Biochemist: The target is an SMI1/KNR4 family protein: MAFVKLLPPEGGAPLSVADVIRRLADEFAEVHADPDAGQDHVAGMIAATLRFSDALPGKWERLARLQSVQHAAVCVSFGDDLGNVAACCVMPDSELFFGSPDEVDGPAWPLVERAASALGYRVDAG

The starting nanobody, numbered sequentially, is: QVQLQESGGGLVQAGGSLRLSCAASGHTSSVYGVGWFRQAPGKEREFVGAIFLSGGFASYADSVKDRFTISRDNAKNTVYLEMNNLKPEDTAVYYCAASFNFFFIGVREENYDYWGQGTQVTVSS

Folding the sequences together gives this model.
């Protein structure tokens, strides 16, 4: 299934993961990096998802998304003035992975666009 | 598959403090966020605040900012709502809710997958 991603500009050099985090921290009042966001955190979520009934709606889509980010360098979260919070996984090549379009549509979308603008990255909405 | 139980509600005088607990059981490893909502008599249920269990990022509605704090104890599968400087307008049934969405925690009820039964908080003037 499709992901919403932030990608470096075509032909441009990607930022380092540290620079991604720094720019997000400049744009958002508060940015949290999950200290367990790497391989162990994502692996735990995959294992938990596998224990759900195969008939659970969205189980296989959720599993596919988690597997796509199992190599994340860090997962970060940031929010708006209304209390909405978006999270993404920052990959070692500095691409940012968010959820599916359905998961980020509506109030999450402005957060994704603010992050893209802060990084100079382009949005790939799948 | 996830059960949530609120506790800690009760009667408190204005200016007082209260700590609510939201204990999760079942498939708790799939819970990525917990929101707190409240409903006063005759009003719609409203967002109070939320916490992203990965990393502990917490957000709050403007009406409770600086007075309420959300924290977590992942070892106990429990999220807390610490309420300070309580006011009569804080009187409500307080609900916790769990989200399975690890990319977004929202301020609307539709963003949450499981709900507790609620606990009454009454603030006397």
């Amino acid at each position: 299934m499709a992901f919403v991603k932030l990608l470096p500009p075509e032909g441009g050099a990607p930022l380092s993961v540290a620079d991604v985090i720094r720019r997000l921290a400049d744009e958002f009042a508060e940015v949290h990096a999950d200290p367990d966001a790497g391989q162990d955190h994502v692996a735990g979520m995959i294992a938990a998802t596998l224990r759900f009934s195969d008939a659970l709606p969205g189980k296989w889509e959720r599993l596919a998304r988690l597997q796509s980010v199992q190599h994340a360098a860090v997962c970060v979260s940031f929010g708006d003035d209304l209390g909405n919070v978006a999270a993404c996984c920052v990959m070692p090549d500095s691409e940012l992975f968010f959820g599916s379009p359905d998961e980020v549509d509506g109030p999450a979308w402005p957060l994704v666009e603010r992050a893209a603008s802060a990084l100079g990255y382009r949005v790939d909405a799948g | 598959q996830v059960q949530l139980q609120e506790s800690g509600g009760g009667l408190v005088q204005a200016g007082g403090s209260l700590r609510l607990s939201c204990a999760a059981s079942g498939h708790t490893s799939s819970v990525y966020g917990v929101g707190w909502f409240r409903q006063a008599p005759g009003k719609e249920r409203e967002f109070v605040g939320a916490i992203f269990l990965s990393g502990g990022f917490a957000s709050y509605a403007d009406s409770v900012k600086d007075r309420f704090t959300i924290s977590r104890d992942n070892a106990k599968n429990t999220v807390y709502l610490e309420m300070n400087n309580l006011k009569p307008e804080d009187t409500a049934v307080y609900y916790c809710a769990a989200s399975f969405n690890f990319f977004f925690i929202g301020v609307r009820e539709e963003n949450y997958d499981y709900w507790g039964q609620g606990t009454q908080v009454t603030v006397s003037s």

Structural biologist: All structures and outcomes here are computed predictions, not experimental measurements.

Biochemist: What about phenylalanine in place of the binder's Ser29 and Tyr32, and lysine in place of Phe57? On the target, these respectively contact Arg51, Met45 and Arg62, and a patch including Glu30.

Structural biologist: Together they are predicted to be helpful, giving a new baseline. The pose shifts, Phe29 has no steady partner, and Phe32 meets target Phe52. Lys57 forms a salt bridge with target Glu30, so charge pairing may contribute.

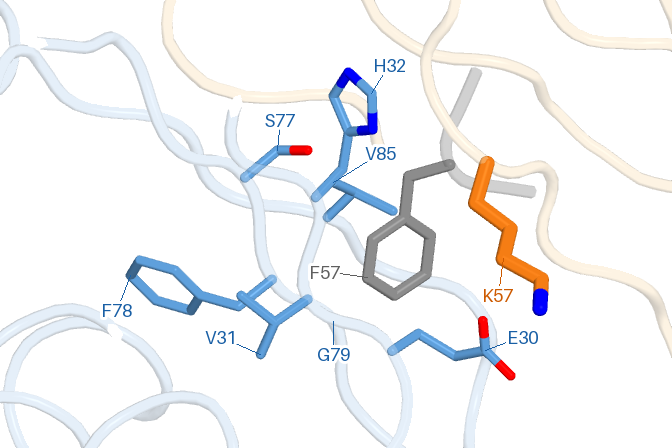
Lysine (orange) in place of Phe57 (gray), near target Glu30 and Ser77 (blue). In every panel, a dashed line is a polar contact in that particular model; only those that persist from model to model count as bonds in the text.

Biochemist: And asparagine in place of Gly56, valine of Phe100, and tyrosine of Phe104? Gly56 grazes target His32, Phe100 touches target Thr49, Phe52, Leu56 and Arg62, and Phe104 lies against target Asn84 and Pro107.

Structural biologist: This variant is predicted to be very harmful. Tyr104 hydrogen-bonds to Asn84, while Val100 loses Thr49 and Leu56. No single cause can be isolated.

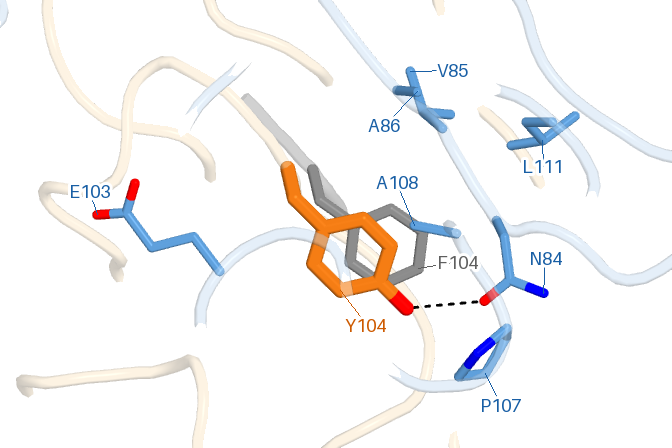
Tyrosine in place of Phe104, near target Asn84.

Biochemist: Arginine in place of binder Phe52, serine of Phe100, and phenylalanine of Asn101? Phe52 rests on target Val85 and Ala87; Asn101 hydrogen-bonds to target Glu103.

Structural biologist: The prediction is very harmful, with no reliable placement. Putting charge against a nonpolar patch may be costly.

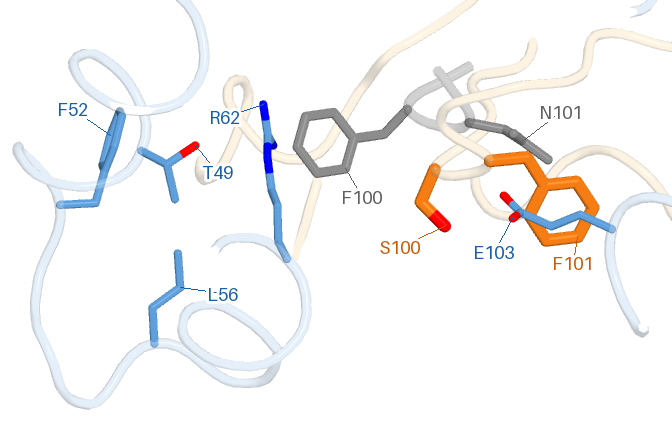
Serine in place of Phe100 and phenylalanine of Asn101, with target Arg62 and Glu103.

Biochemist: Serine in place of Gly26 and Phe100, and histidine of Phe102? Gly26 hydrogen-bonds to target Arg51; Phe102 touches target Met45 and Leu66.

Structural biologist: These are predicted to be harmless but no better, so the baseline stays. Ser26 loses its contact, while His102 keeps both partners and hydrogen-bonds to target Thr49. Ser100 retains the backbone bond to target Arg62, suggesting its ring is dispensable here.

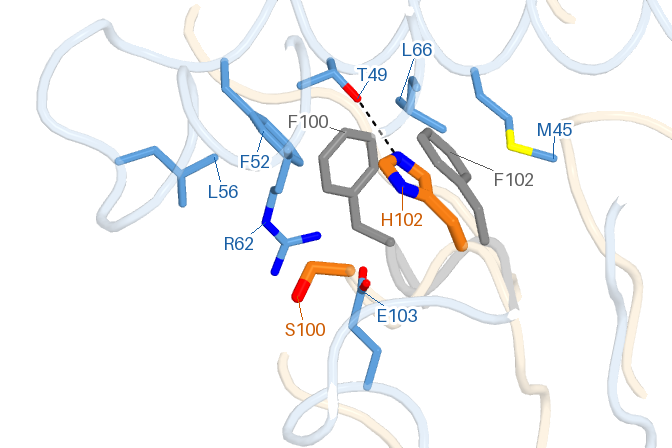
Histidine in place of Phe102 and serine of Phe100, near target Thr49 and Arg62.

Biochemist: Asparagine in place of Gly55, tyrosine of Phe103, and threonine of Ile105? Gly55 brushes target His32; the others pair backbones with target Ala87 and Val85.

Structural biologist: That is predicted to be severely harmful, leaving no trustworthy pose. Added polarity may disturb packing along this target strand.

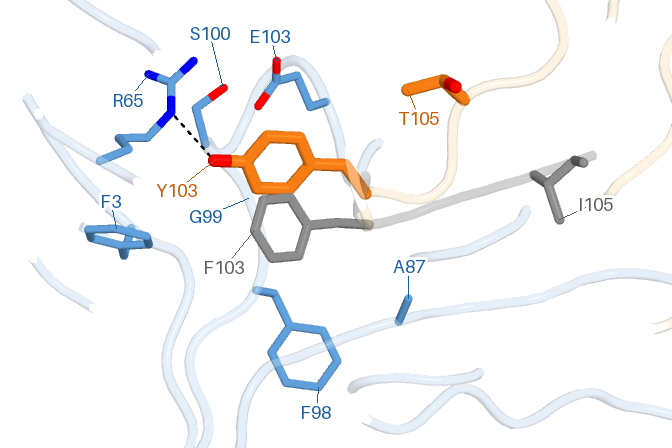
Tyrosine in place of Phe103 and threonine of Ile105, with target Ala87 and Phe98.

Biochemist: Glycine in place of Ser59 and Phe100, with tyrosine in place of Phe104? Ser59 hydrogen-bonds to target Gly83's backbone.

Structural biologist: Very harmful, by prediction. The pose moves and Gly59 loses that bond, suggesting the serine hydroxyl helps position the binder.

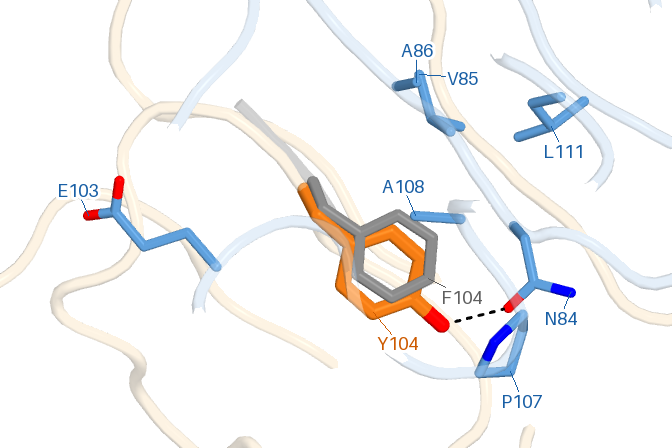
Tyrosine in place of Phe104, near target Asn84 and Ala108.

Biochemist: Asparagine in place of Lys57, tyrosine of Phe104, and glycine of Arg108? Lys57 pairs with target Glu30; Arg108 lacks a steady partner.

Structural biologist: This combination is predicted to be helpful and becomes the baseline. The salt bridge goes, and Tyr104 hydrogen-bonds to target Asn84. Harmful variants share that bond, so the contacts don't explain the gain.

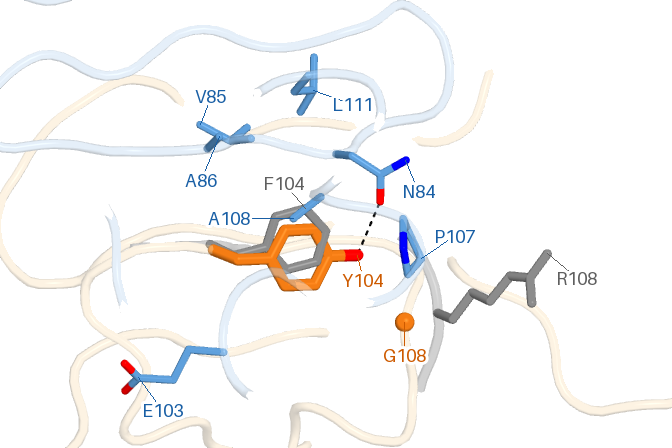
Tyrosine in place of Phe104 and glycine of Arg108, with target Asn84.

Biochemist: Arginine in place of Ser59, tyrosine of Asn101, and threonine of Ile105? They hydrogen-bond to target Gly83, Glu103 and Val85, respectively.

Structural biologist: They are predicted to be harmful. Arg59 pairs with target Asp105 and Tyr101 reaches target Arg65, but the binder shifts, and its Phe52 leaves target Ala87. The new contacts may come at the expense of fit.

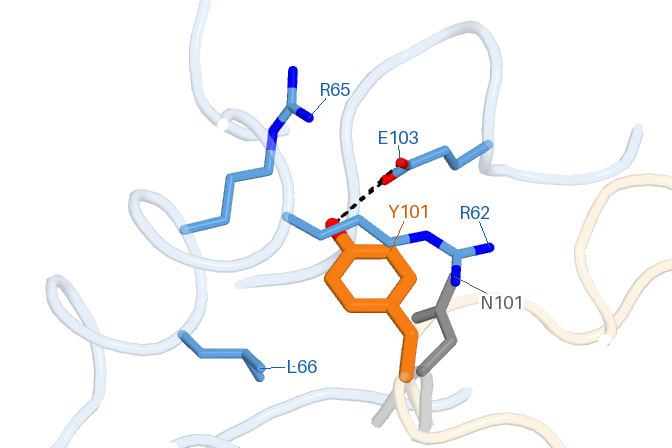
Tyrosine in place of Asn101 near target Arg65 and Glu103, with the old binder overlaid on the new pose.

Biochemist: Valine in place of binder Phe52 and Ile105, and leucine of Tyr104? Between them, they contact target Asn84, Val85 and Ala87.

Structural biologist: The predicted effect is very harmful. Val105 keeps its backbone bond, but Val52 loses Ala87 and Leu104 loses Asn84. Aromatic rings may cover this strand better.

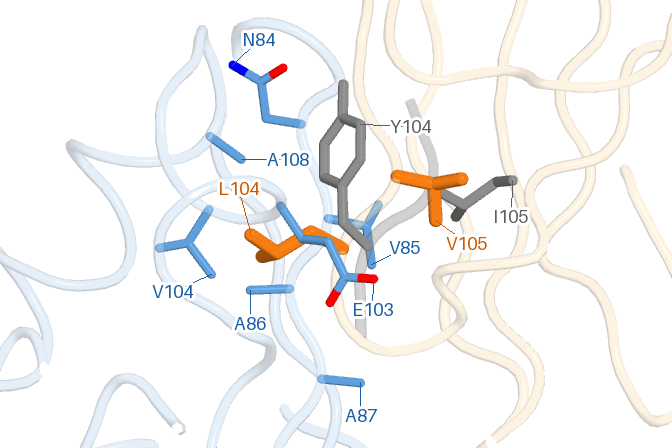
Leucine in place of Tyr104 and valine of Ile105, near target Asn84 and Val85.

Biochemist: Tyrosine in place of Ser54, and phenylalanine of Asn57 and Ser59? The first two skim target His41 and Glu30; Ser59 holds target Gly83.

Structural biologist: This set is predicted to be severely harmful. No dependable pose emerges, perhaps because the rings crowd the interface.

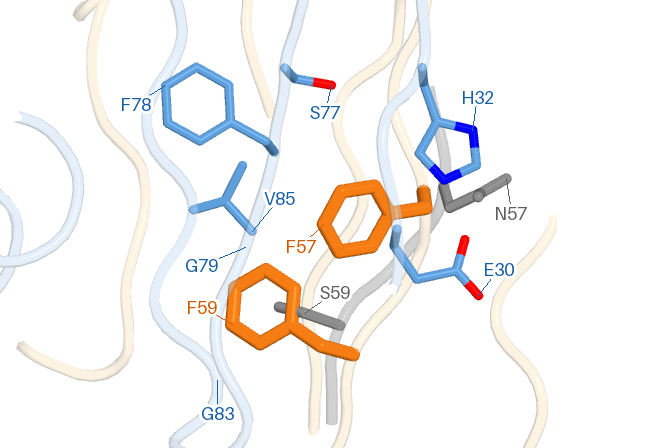
Phenylalanine in place of Asn57 and Ser59, with target Glu30 and Gly83.

Biochemist: Serine in place of Phe32 and Gly56, and lysine of Ser54? Phe32 touches target Ala48 and Phe52; the others graze target His32 and His41.

Structural biologist: These replacements are predicted to be helpful and enter the baseline. Neither new serine makes steady contact. Lys54 lies against target His41 and forms a salt bridge with target Asp36, a plausible contributor.

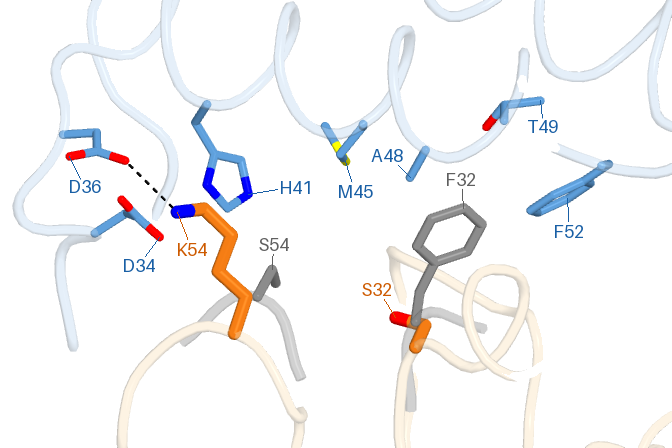
Lysine in place of Ser54 and serine of Phe32, with target Asp36 and Phe52.

Biochemist: Asparagine in place of Ser59, tyrosine of Phe103, and leucine of Tyr104? Their respective target partners include Gly83, Phe97 through Gly99, and Asn84.

Structural biologist: They are predicted to be very harmful. Without a credible pose, contacts cannot say why.

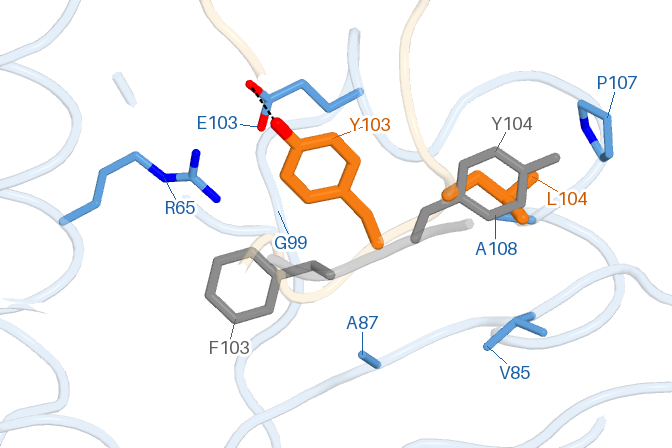
Tyrosine in place of Phe103 and leucine of Tyr104, with target Ala87 and Gly99.

Biochemist: Leucine in place of Phe29 and Phe102, and tyrosine of Phe103? Phe29 now touches target Arg51; Phe102 touches target Met45, Arg62 and Leu66.

Structural biologist: Again the prediction is very harmful. The leucines keep those partners, but Tyr103 loses target Phe97, and Lys54's salt bridge disappears. The added hydroxyl may suit that largely nonpolar site poorly.

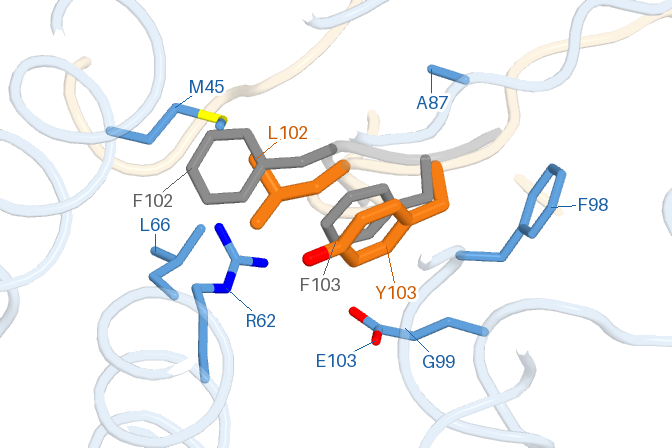
Tyrosine in place of Phe103 and leucine of Phe102, near target Met45 and Phe98.

Biochemist: Glycine in place of Ser59, arginine of Phe100, and tyrosine of Phe103? Their respective target contacts include Gly83, Arg62 and Phe97.

Structural biologist: This is predicted to be strongly harmful. The binder shifts, losing its hydrogen bonds to Gly83 and Arg62 from these positions. Arg100 might repel the like-charged Arg62.

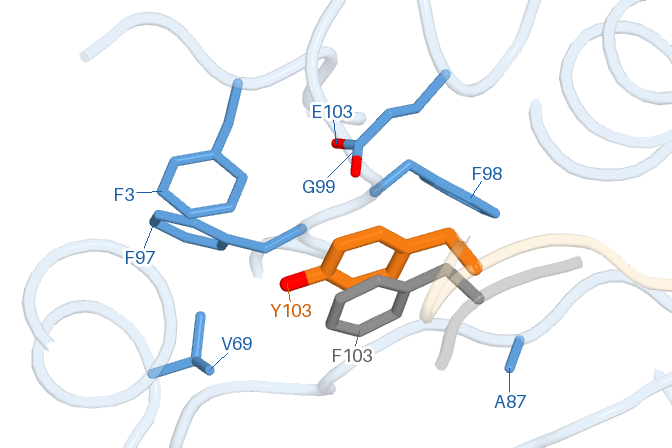
Tyrosine in place of Phe103, near target Phe97 and Phe98.

Biochemist: Serine in place of Phe29, phenylalanine of Asn57, and leucine of Phe100? Phe29 touches target Arg51, Asn57 now hydrogen-bonds to target Ser77, and Phe100 touches target Leu56.

Structural biologist: The variant is predicted to be very harmful. Phe57 packs broadly but lacks the hydrogen bond, Ser29 only grazes Arg51, and Lys54's salt bridge goes. Those losses may outweigh the added packing.

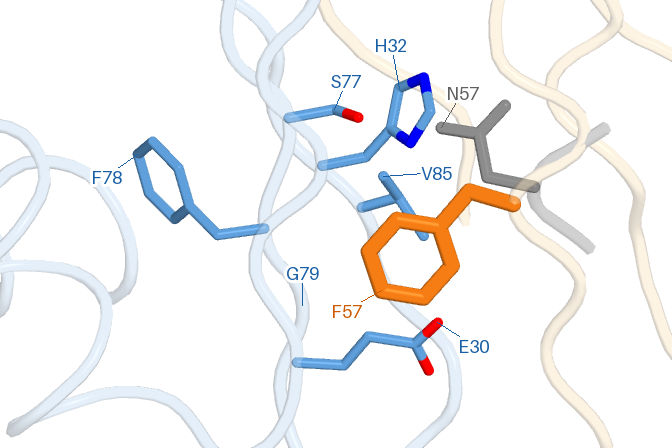
Phenylalanine in place of Asn57, near target His32 and Ser77.

Biochemist: Which design comes out best?

Structural biologist: The baseline carrying Phe29, Ser32, Lys54, Ser56, Asn57, Tyr104 and Gly108, predicted to be far better than the start: QVQLQESGGGLVQAGGSLRLSCAASGHTFSVSGVGWFRQAPGKEREFVGAIFLKGSNASYADSVKDRFTISRDNAKNTVYLEMNNLKPEDTAVYYCAASFNFFYIGVGEENYDYWGQGTQVTVSS

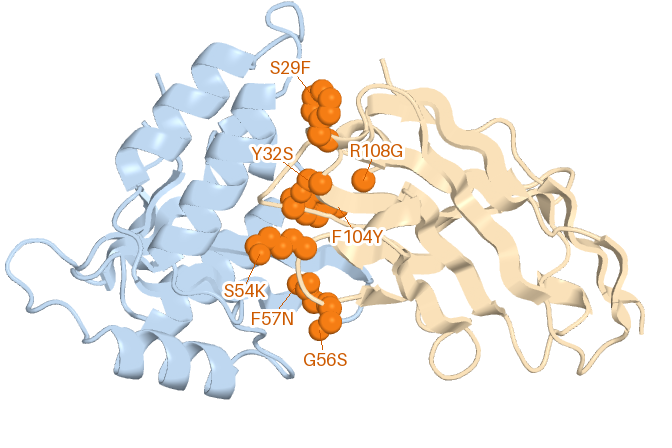
The final complex, with target pale blue, binder pale orange and changed side chains as orange spheres.

Biochemist: What does this target want from a binder?

Structural biologist: The predictions favor a CDR3 loop whose Phe103 and Ile105 pair backbones with target Ala87 and Val85. Alongside, they favor a ring at binder position 102 against target Met45 and Leu66, an aromatic at 104 beside target Asn84, and Asn101 bonding to target Glu103. Position 100 offers a backbone bond to target Arg62.

In CDR2, they favor Phe52 over the target's nonpolar strand residues, a positive Lys54 near target Asp36, and small polar Asn57 and Ser59 bonding to target Ser77 and Gly83.

They disfavor tyrosine at binder position 103, leucine at 104, threonine at 105, and replacing Phe52 or Ser59. Because replacements always come in groups, each individual preference remains an inference.